# Molecular recognition between a minibinder and a Pasteurella multocida AAA family ATPase

The target is an AAA family ATPase from Pasteurella multocida, possibly a single domain of it: MTNIESLLSKILQKEIRIDLNYRGHGSSRIKIIDANTNETYIPSLDNLSAGQSTLLSIFGTIIQYSDNYDINKSIQLDLIEGIVVIDEIDLHLHIELQYNVLPELIKLFPKVQFIITTHSPFFVSGLFNTFNNTDVLLINMPSGNVLSDIYNFDEFKNAYNLL

The starting binder has 78 residues: MVREYPYRFRNRTGAVDVRITKDGDRARTRLTFVETGEVLENVLTVSPDVEPLAKNPAPDGSESMVWVLVVPGRPELR

Structure prediction before any mutation:
Amino acid sequence: MTNIESLLSKILQKEIRIDLNYRGHGSSRIKIIDANTNETYIPSLDNLSAGQSTLLSIFGTIIQYSDNYDINKSIQLDLIEGIVVIDEIDLHLHIELQYNVLPELIKLFPKVQFIITTHSPFFVSGLFNTFNNTDVLLINMPSGNVLSDIYNFDEFKNAYNLL
Amino acid sequence: MVREYPYRFRNRTGAVDVRITKDGDRARTRLTFVETGEVLENVLTVSPDVEPLAKNPAPDGSESMVWVLVVPGRPELR
């Protein structure tokens, strides 16, 4: 569960541990514990926000896929190799998750190539705040032009002009 | 054995074909921008048992403006 704890810690922006006690009599589910205080932080995975649950599903699938090759071993997040294609990654996510959380989740997988579509200037801004300019290619659609400046991203221009 | 994984991203302004071709430990990603004919492509070395994953968090079938963003796992597109 180290990989899942790392993922959840980034989603929640707090260092956490998971209590996996499924054997309680009529009792609780998976609990999320504050790793620093050892107190319950979130009583159940059911209490995650819709956006947090969506992110856990997307990125948890990468971990689960990697684990299926050897059920007795987990590959550390920074060693997982892959190619991941995500359409409209920002869809239905709160701005905070787009800017602060989502880029950090991508950063957990440095050996994975992500091919992503987005309309969100907030997510793109977060990427350039989190990664070096050489690690992110911003490509305009439909032209295929590689953009060197975030201000040439059409969604920024559209949002700026319409505000 | 060569395996191909085609995907298409489409909005009101156009479409992008994403084709990932695996041959052993090599994966070639090719983006073709249908409206202009532009092609961007790279090659990765990955374990032969790795397959691409595709995810849409909330597919609704609506047309939307789609920007194709590649966050490199290296190497660069060319």

The site centres on target strands spanning Gly82 to Asp87, Val112 to Thr118 and Val136 to Asn140, bordered by helices and loops. The binder's fifth strand pairs with the first of these, and its sixth runs between the other two. Its remaining strands cover nearby side chains and the target loop around Met141.

All structures, and all verdicts on whether a mutation helps or harms binding, come from computation rather than measurement. Each mutant is built on and compared with the template, the best design so far.

## Valine 68 to tryptophan

Binder Val68, in the sixth strand, shares a backbone hydrogen bond with target Ile139. With tryptophan here, the modelled interaction gets stronger, and the mutant becomes the template.

Trp68 pairs instead with target Thr118 and lies against His119, Leu138, Leu147 and Phe156, while binder Leu69 takes over the bond to Ile139. The large ring probably helps by burying more surface and favoring this altered strand register.

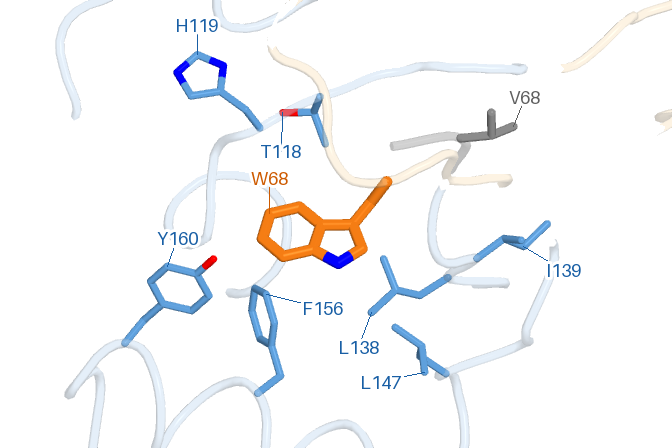
Valine 68 to tryptophan, with the old side chain (gray) overlaid on the new pose (new side chain orange) among target residues (blue) including Thr118, His119 and Phe156. These views use one predicted model apiece and draw its polar contacts as dashes; the text follows the consensus of the predictions, so the two can differ.

## Leucine 53 to arginine and valine 71 to tyrosine

Binder Leu53, in the fifth strand, touches target Ile62 and Tyr65 and pairs with Ile83 and Val85. Binder Val71, in the sixth, touches target Gln113 and pairs with Leu137. The mutant scores far below the template and is discarded.

The pose shifts, and both positions lose their backbone bonds, with Arg53 retaining only target Tyr65. A charge in nonpolar surroundings, an oversized ring or both may disrupt the pairing.

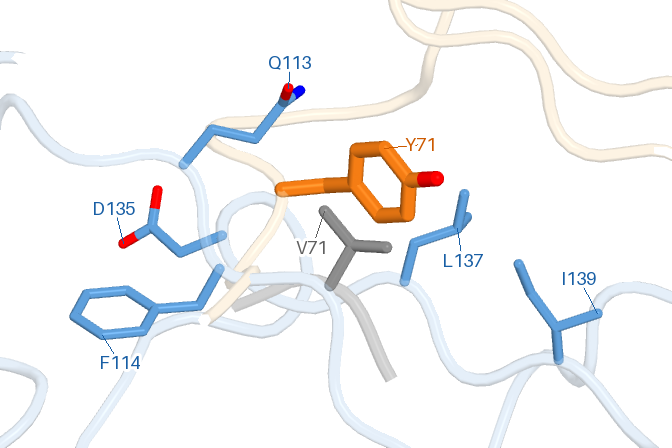
Valine 71 to tyrosine, beside target Gln113, Phe114 and Leu137.

## Asparagine 11 to tyrosine and phenylalanine 33 to asparagine

In the binder's first strand, Asn11 grazes target Met141; in its third, Phe33 covers target Ile139, Ser143 and Gly144. Predicted binding is greatly reduced, so the template stands.

Tyr11 scarcely reaches target Thr117. Asn33 bonds to the backbone of target Pro142, but the aromatic packing disappears, as does binder Thr36's bond to target Ser143. Losing the ring is a plausible cause, though neither mutation is tested alone.

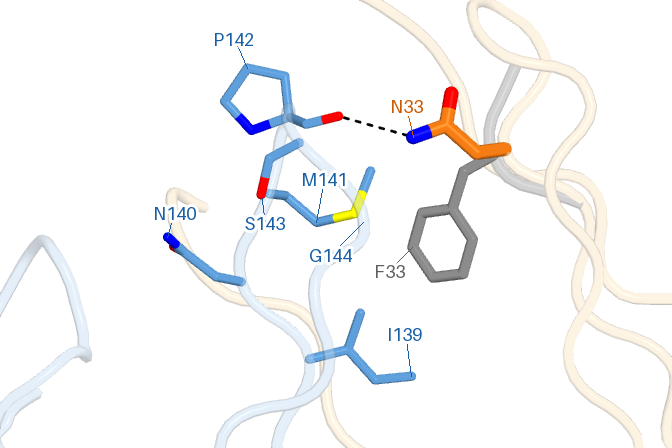
Phenylalanine 33 to asparagine, alongside target Ile139 through Gly144.

## Glutamate 38 to arginine and valine 66 to isoleucine

Glu38, in the binder's fourth strand, brushes target Ser143, and binder loop residue Val66 rests on target Thr117 and Met141. This mutant scores above the template, and both mutations are carried forward.

Arg38 meets target Gly144 and hydrogen bonds to Asn145, whereas Ile66 only skims target His119. Arginine's long, hydrogen-donating side chain may suit the target loop, but its share of the gain is unknown.

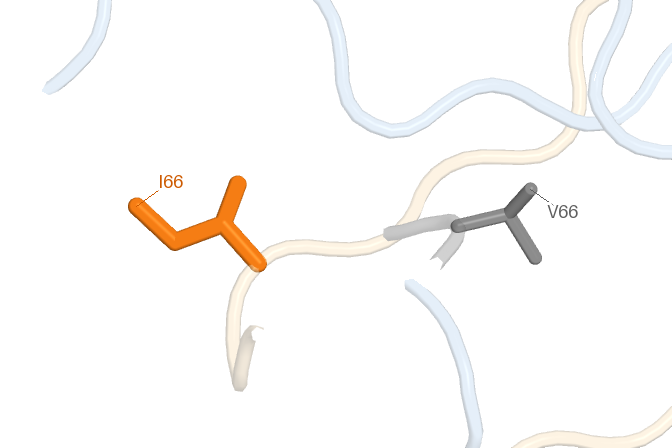
Valine 66 to isoleucine, with the old binder overlaid on the new pose and no target residue near enough to draw.

## Threonine 13 to arginine and proline 75 to isoleucine

Both positions lie in binder loops, Thr13 against target Pro142 and Pro75 against target Asp135 and Leu137. The modelled interaction gets weaker, and neither mutation is kept.

Arg13 preserves its contact, but Ile75 holds only Leu137. The binder's sixth strand also loses packing with target Ile116, Leu137 and Phe156, suggesting that the rigid proline may help position it.

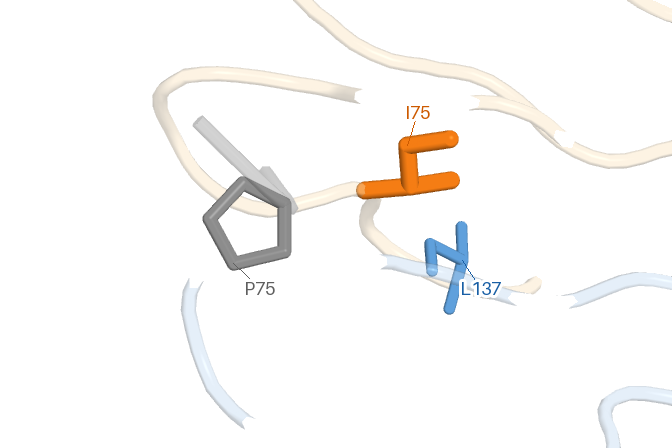
Proline 75 to isoleucine, overlaid near target Leu137.

## Glycine 61 to aspartate and proline 72 to isoleucine

Binder Gly61 sits in a loop without lasting target contact. Pro72, in the binder's sixth strand, occupies a pocket formed by target Ile106, Phe114, Ile116, Leu127 and Phe131. Predicted binding is improved, making this the new template.

Asp61 likewise finds no steady partner. Ile72 fills much the same pocket, reaches target Val136 and adds a backbone bond to Phe114. Proline lacks an amide hydrogen, so supplying one probably extends the strand pairing, although Asp61 could contribute indirectly.

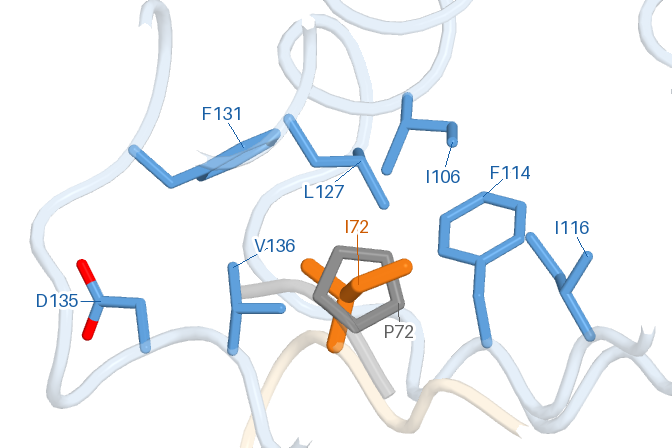
Proline 72 to isoleucine, among target Ile106, Phe114, Leu127 and Phe131.

## Aspartate 49 to methionine

Binder loop residue Asp49 makes only glancing contact with target Tyr69. The methionine mutant scores below the template and is set aside.

Met49 settles against target Tyr65, while binder Lys55 loses its hydrogen bond to target Thr61 and its packing there and on target Ile86. Those losses may outweigh the new contact.

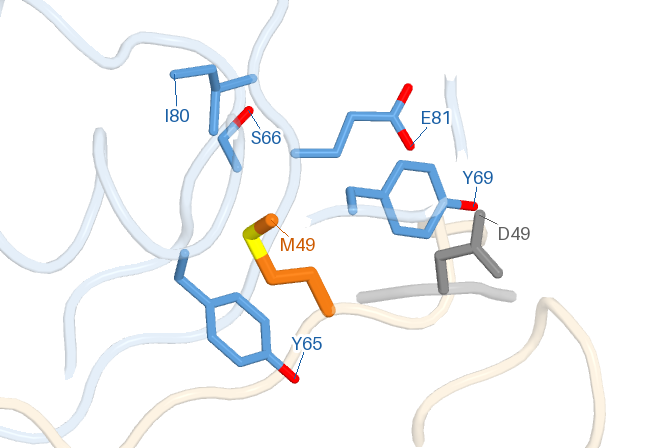
Aspartate 49 to methionine, overlaid near target Tyr65, Tyr69 and Glu81.

## Leucine 31 to tyrosine and proline 57 to arginine

Leu31, in the binder's third strand, hardly reaches target Ile115 and Ile139; binder loop residue Pro57 skirts target Ile86 through Glu88. Predicted binding is essentially unchanged, and the template is retained.

Tyr31 now touches target Ile115, and Arg57 bonds to the backbones of target Glu88 and Leu91. However, binder Asp60 approaches the like-charged Glu88, and binder Thr29 loses its bond to target Gln113. Gains and costs appear to cancel.

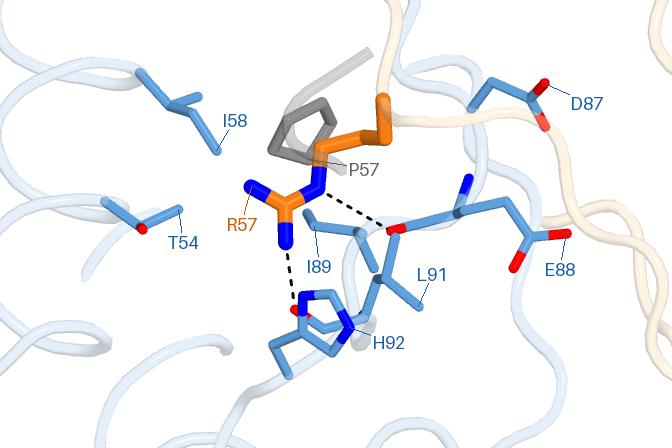
Proline 57 to arginine, near target Asp87, Glu88 and Leu91.

## Tryptophan 68 to valine and isoleucine 72 to proline

These mutations restore two starting residues. Binder Trp68 contacts target Thr118 through Pro121, Leu138 and Phe156, while binder Ile72 pairs with target Phe114 and fills the adjoining pocket. The modelled interaction weakens, so Trp68 and Ile72 stay.

In a shifted pose, Val68 pairs with target Ile116 and touches Leu127, and Pro72 meets only target Gln113. This supports the inference that the replaced residues together hold the strand in a favorable register.

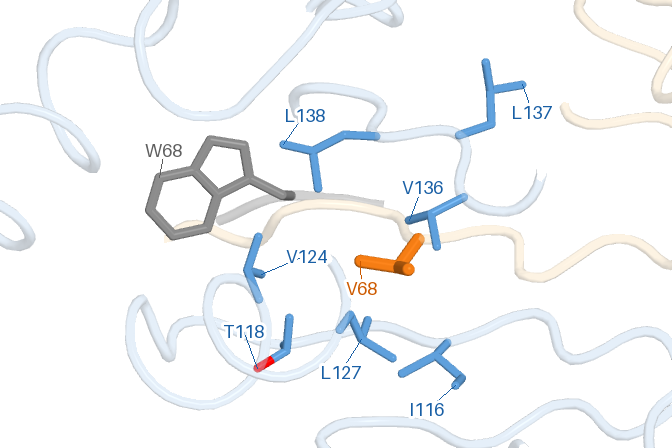
Tryptophan 68 to valine, overlaid near target Ile116, Thr118 and Leu127.

## Arginine 38 to lysine and serine 62 to asparagine

Binder Arg38 touches target Gly144 and bonds to its backbone; binder loop residue Ser62 grazes target Glu88 and His119. The mutant scores about level with the template and is not adopted.

Lys38 reproduces arginine's contacts, suggesting that either long, positive donor serves. Asn62 gains packing on target His119, perhaps offset by binder Lys55 losing target Thr61.

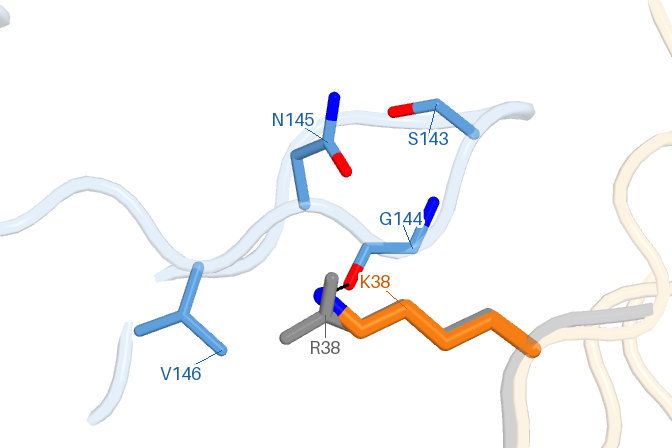
Arginine 38 to lysine, beside target Gly144 and Asn145.

## Valine 16 to isoleucine and tryptophan 67 to phenylalanine

Val16, in the binder's second strand, touches target Met141. Binder loop residue Trp67 pairs with Met141 and lies across it and target Thr117 and His119. Predicted binding is reduced, leaving the template in place.

Ile16 keeps its contact. Phe67 adds a backbone bond to target Thr118 but packs only against His119, and binder Phe33 also loses Met141. The smaller ring may cover this patch less well.

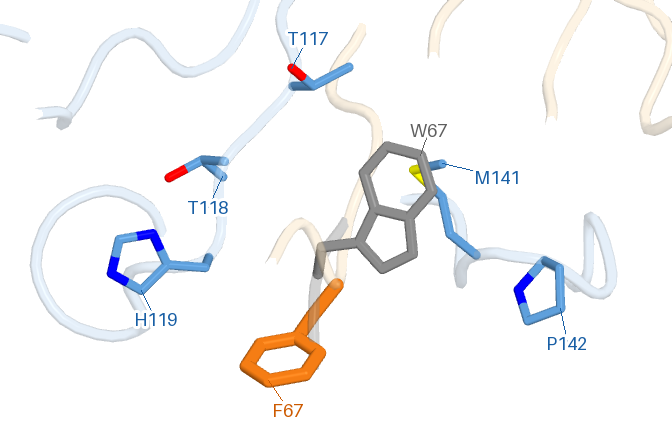
Tryptophan 67 to phenylalanine, near target Thr117, His119 and Met141.

## Valine 70 to tryptophan and valine 71 to threonine

In the binder's sixth strand, Val70 pairs with target Ile116 and nestles among Ile116, Leu127 and Leu138. Binder Val71 pairs with target Leu137 and touches Gln113. The mutant scores below the template and is dropped.

Both backbone pairings vanish, along with that between binder Trp68 and target Thr118. Trp70 rests on target Leu137 instead. Its ring may be too large for valine's space, though the polar threonine could also matter.

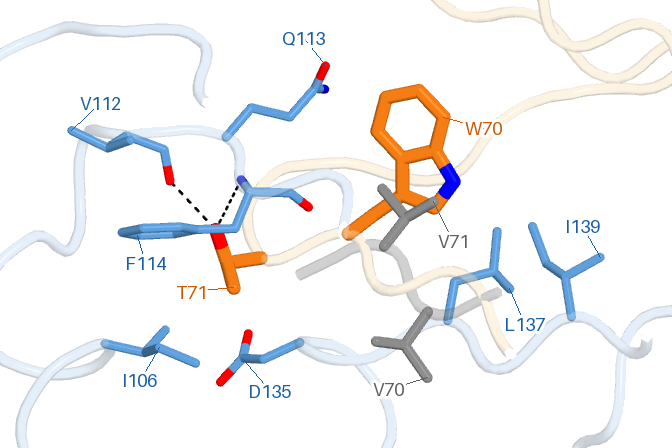
Valine 70 to tryptophan and valine 71 to threonine, overlaid near target Gln113, Phe114 and Leu137.

## Tyrosine 7 to isoleucine and serine 64 to alanine

Tyr7, in the binder's first strand, leans on target Val85, and binder loop residue Ser64 on target His119. A weaker modelled interaction results, and the template carries on.

Both new residues keep those partners. Each is smaller and lacks a hydroxyl, but the contacts do not explain the decline.

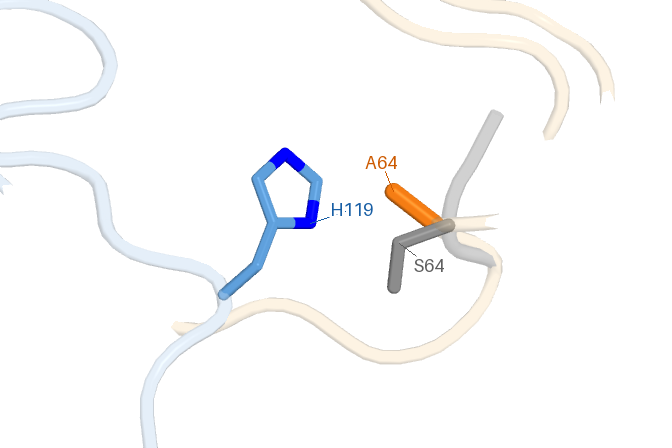
Serine 64 to alanine, beside target His119.

## Alanine 15 to proline and valine 70 to isoleucine

Ala15, in the binder's second strand, brushes target Met141, while binder Val70 sits among target Ile116, Leu127 and Leu138. The pair reduces predicted binding and is not retained.

Pro15 has no lasting contact. Ile70 keeps its backbone bond but trades packing on target Ile116 for Phe123, and binder Ser64 and Ile66 lose contacts with target His119. Proline may distort its strand, or isoleucine's extra bulk may displace its neighbours.

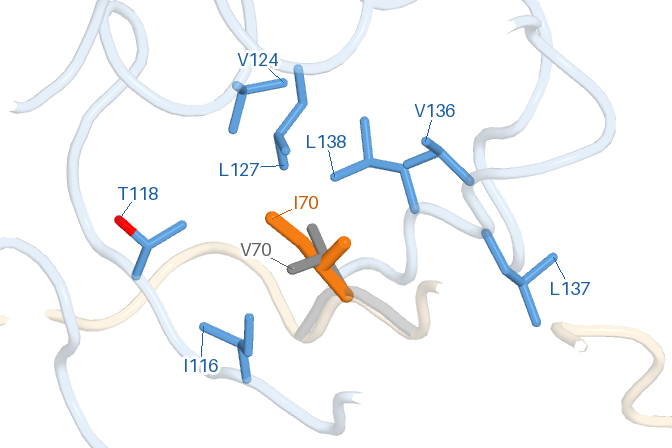
Valine 70 to isoleucine, among target Ile116, Leu127 and Leu138.

## Isoleucine 72 to valine

Binder Ile72 pairs with target Phe114 and contacts Ile106, Phe114, Leu127, Phe131 and Val136. With valine, predicted binding is about unchanged, and the template keeps isoleucine.

Val72 gives up packing on target Phe114 and Val136 but preserves the backbone bond. That bond and a branched nonpolar side chain seem to matter more than exact size.

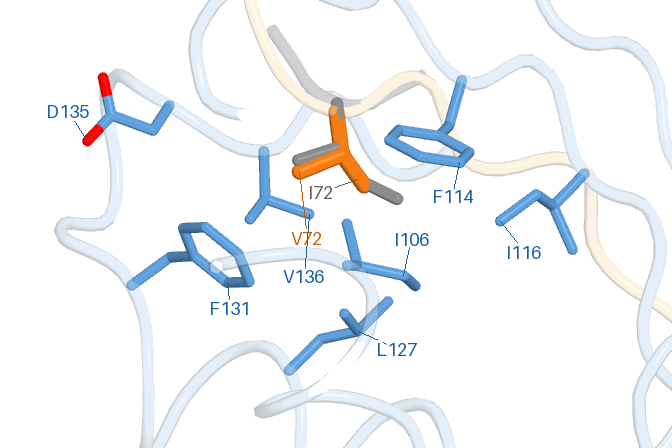
Isoleucine 72 to valine, among target Ile106, Phe114, Leu127 and Phe131.

## The resulting design

The best design combines glutamate 38 to arginine, glycine 61 to aspartate, valine 66 to isoleucine, valine 68 to tryptophan and proline 72 to isoleucine. It scores far above the starting binder, and its interface is predicted with confidence.

Its sequence is: MVREYPYRFRNRTGAVDVRITKDGDRARTRLTFVETGRVLENVLTVSPDVEPLAKNPAPDDSESMIWWLVVIGRPELR

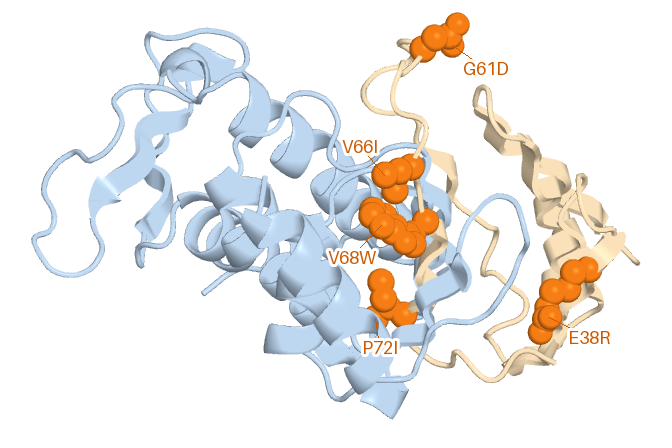
The final complex, with the target pale blue, the binder pale orange and side chains differing from the start as orange spheres.

## What this target wants from a binder

The predictions favor a binder that completes the target's sheet, pairing through binder Leu53, Lys55 and residues 67 to 73. The clearest side-chain preference is tryptophan over valine at binder position 68, facing target His119, Leu138 and Phe156. Binder position 72 accepts isoleucine or valine, each offering nonpolar packing and a backbone amide hydrogen.

Other preferences rest on paired mutations and are less certain. On the binder, they point to leucine at 53, compact valines at 70 and 71, phenylalanine at 33 and tryptophan at 67 around target Met141, and arginine or lysine at 38 beside target Gly144. The predictions discourage a charge at binder position 53, a small polar residue at 33, bulky rings at 70 or 71, proline at 72, and peripheral contacts gained at the expense of established ones.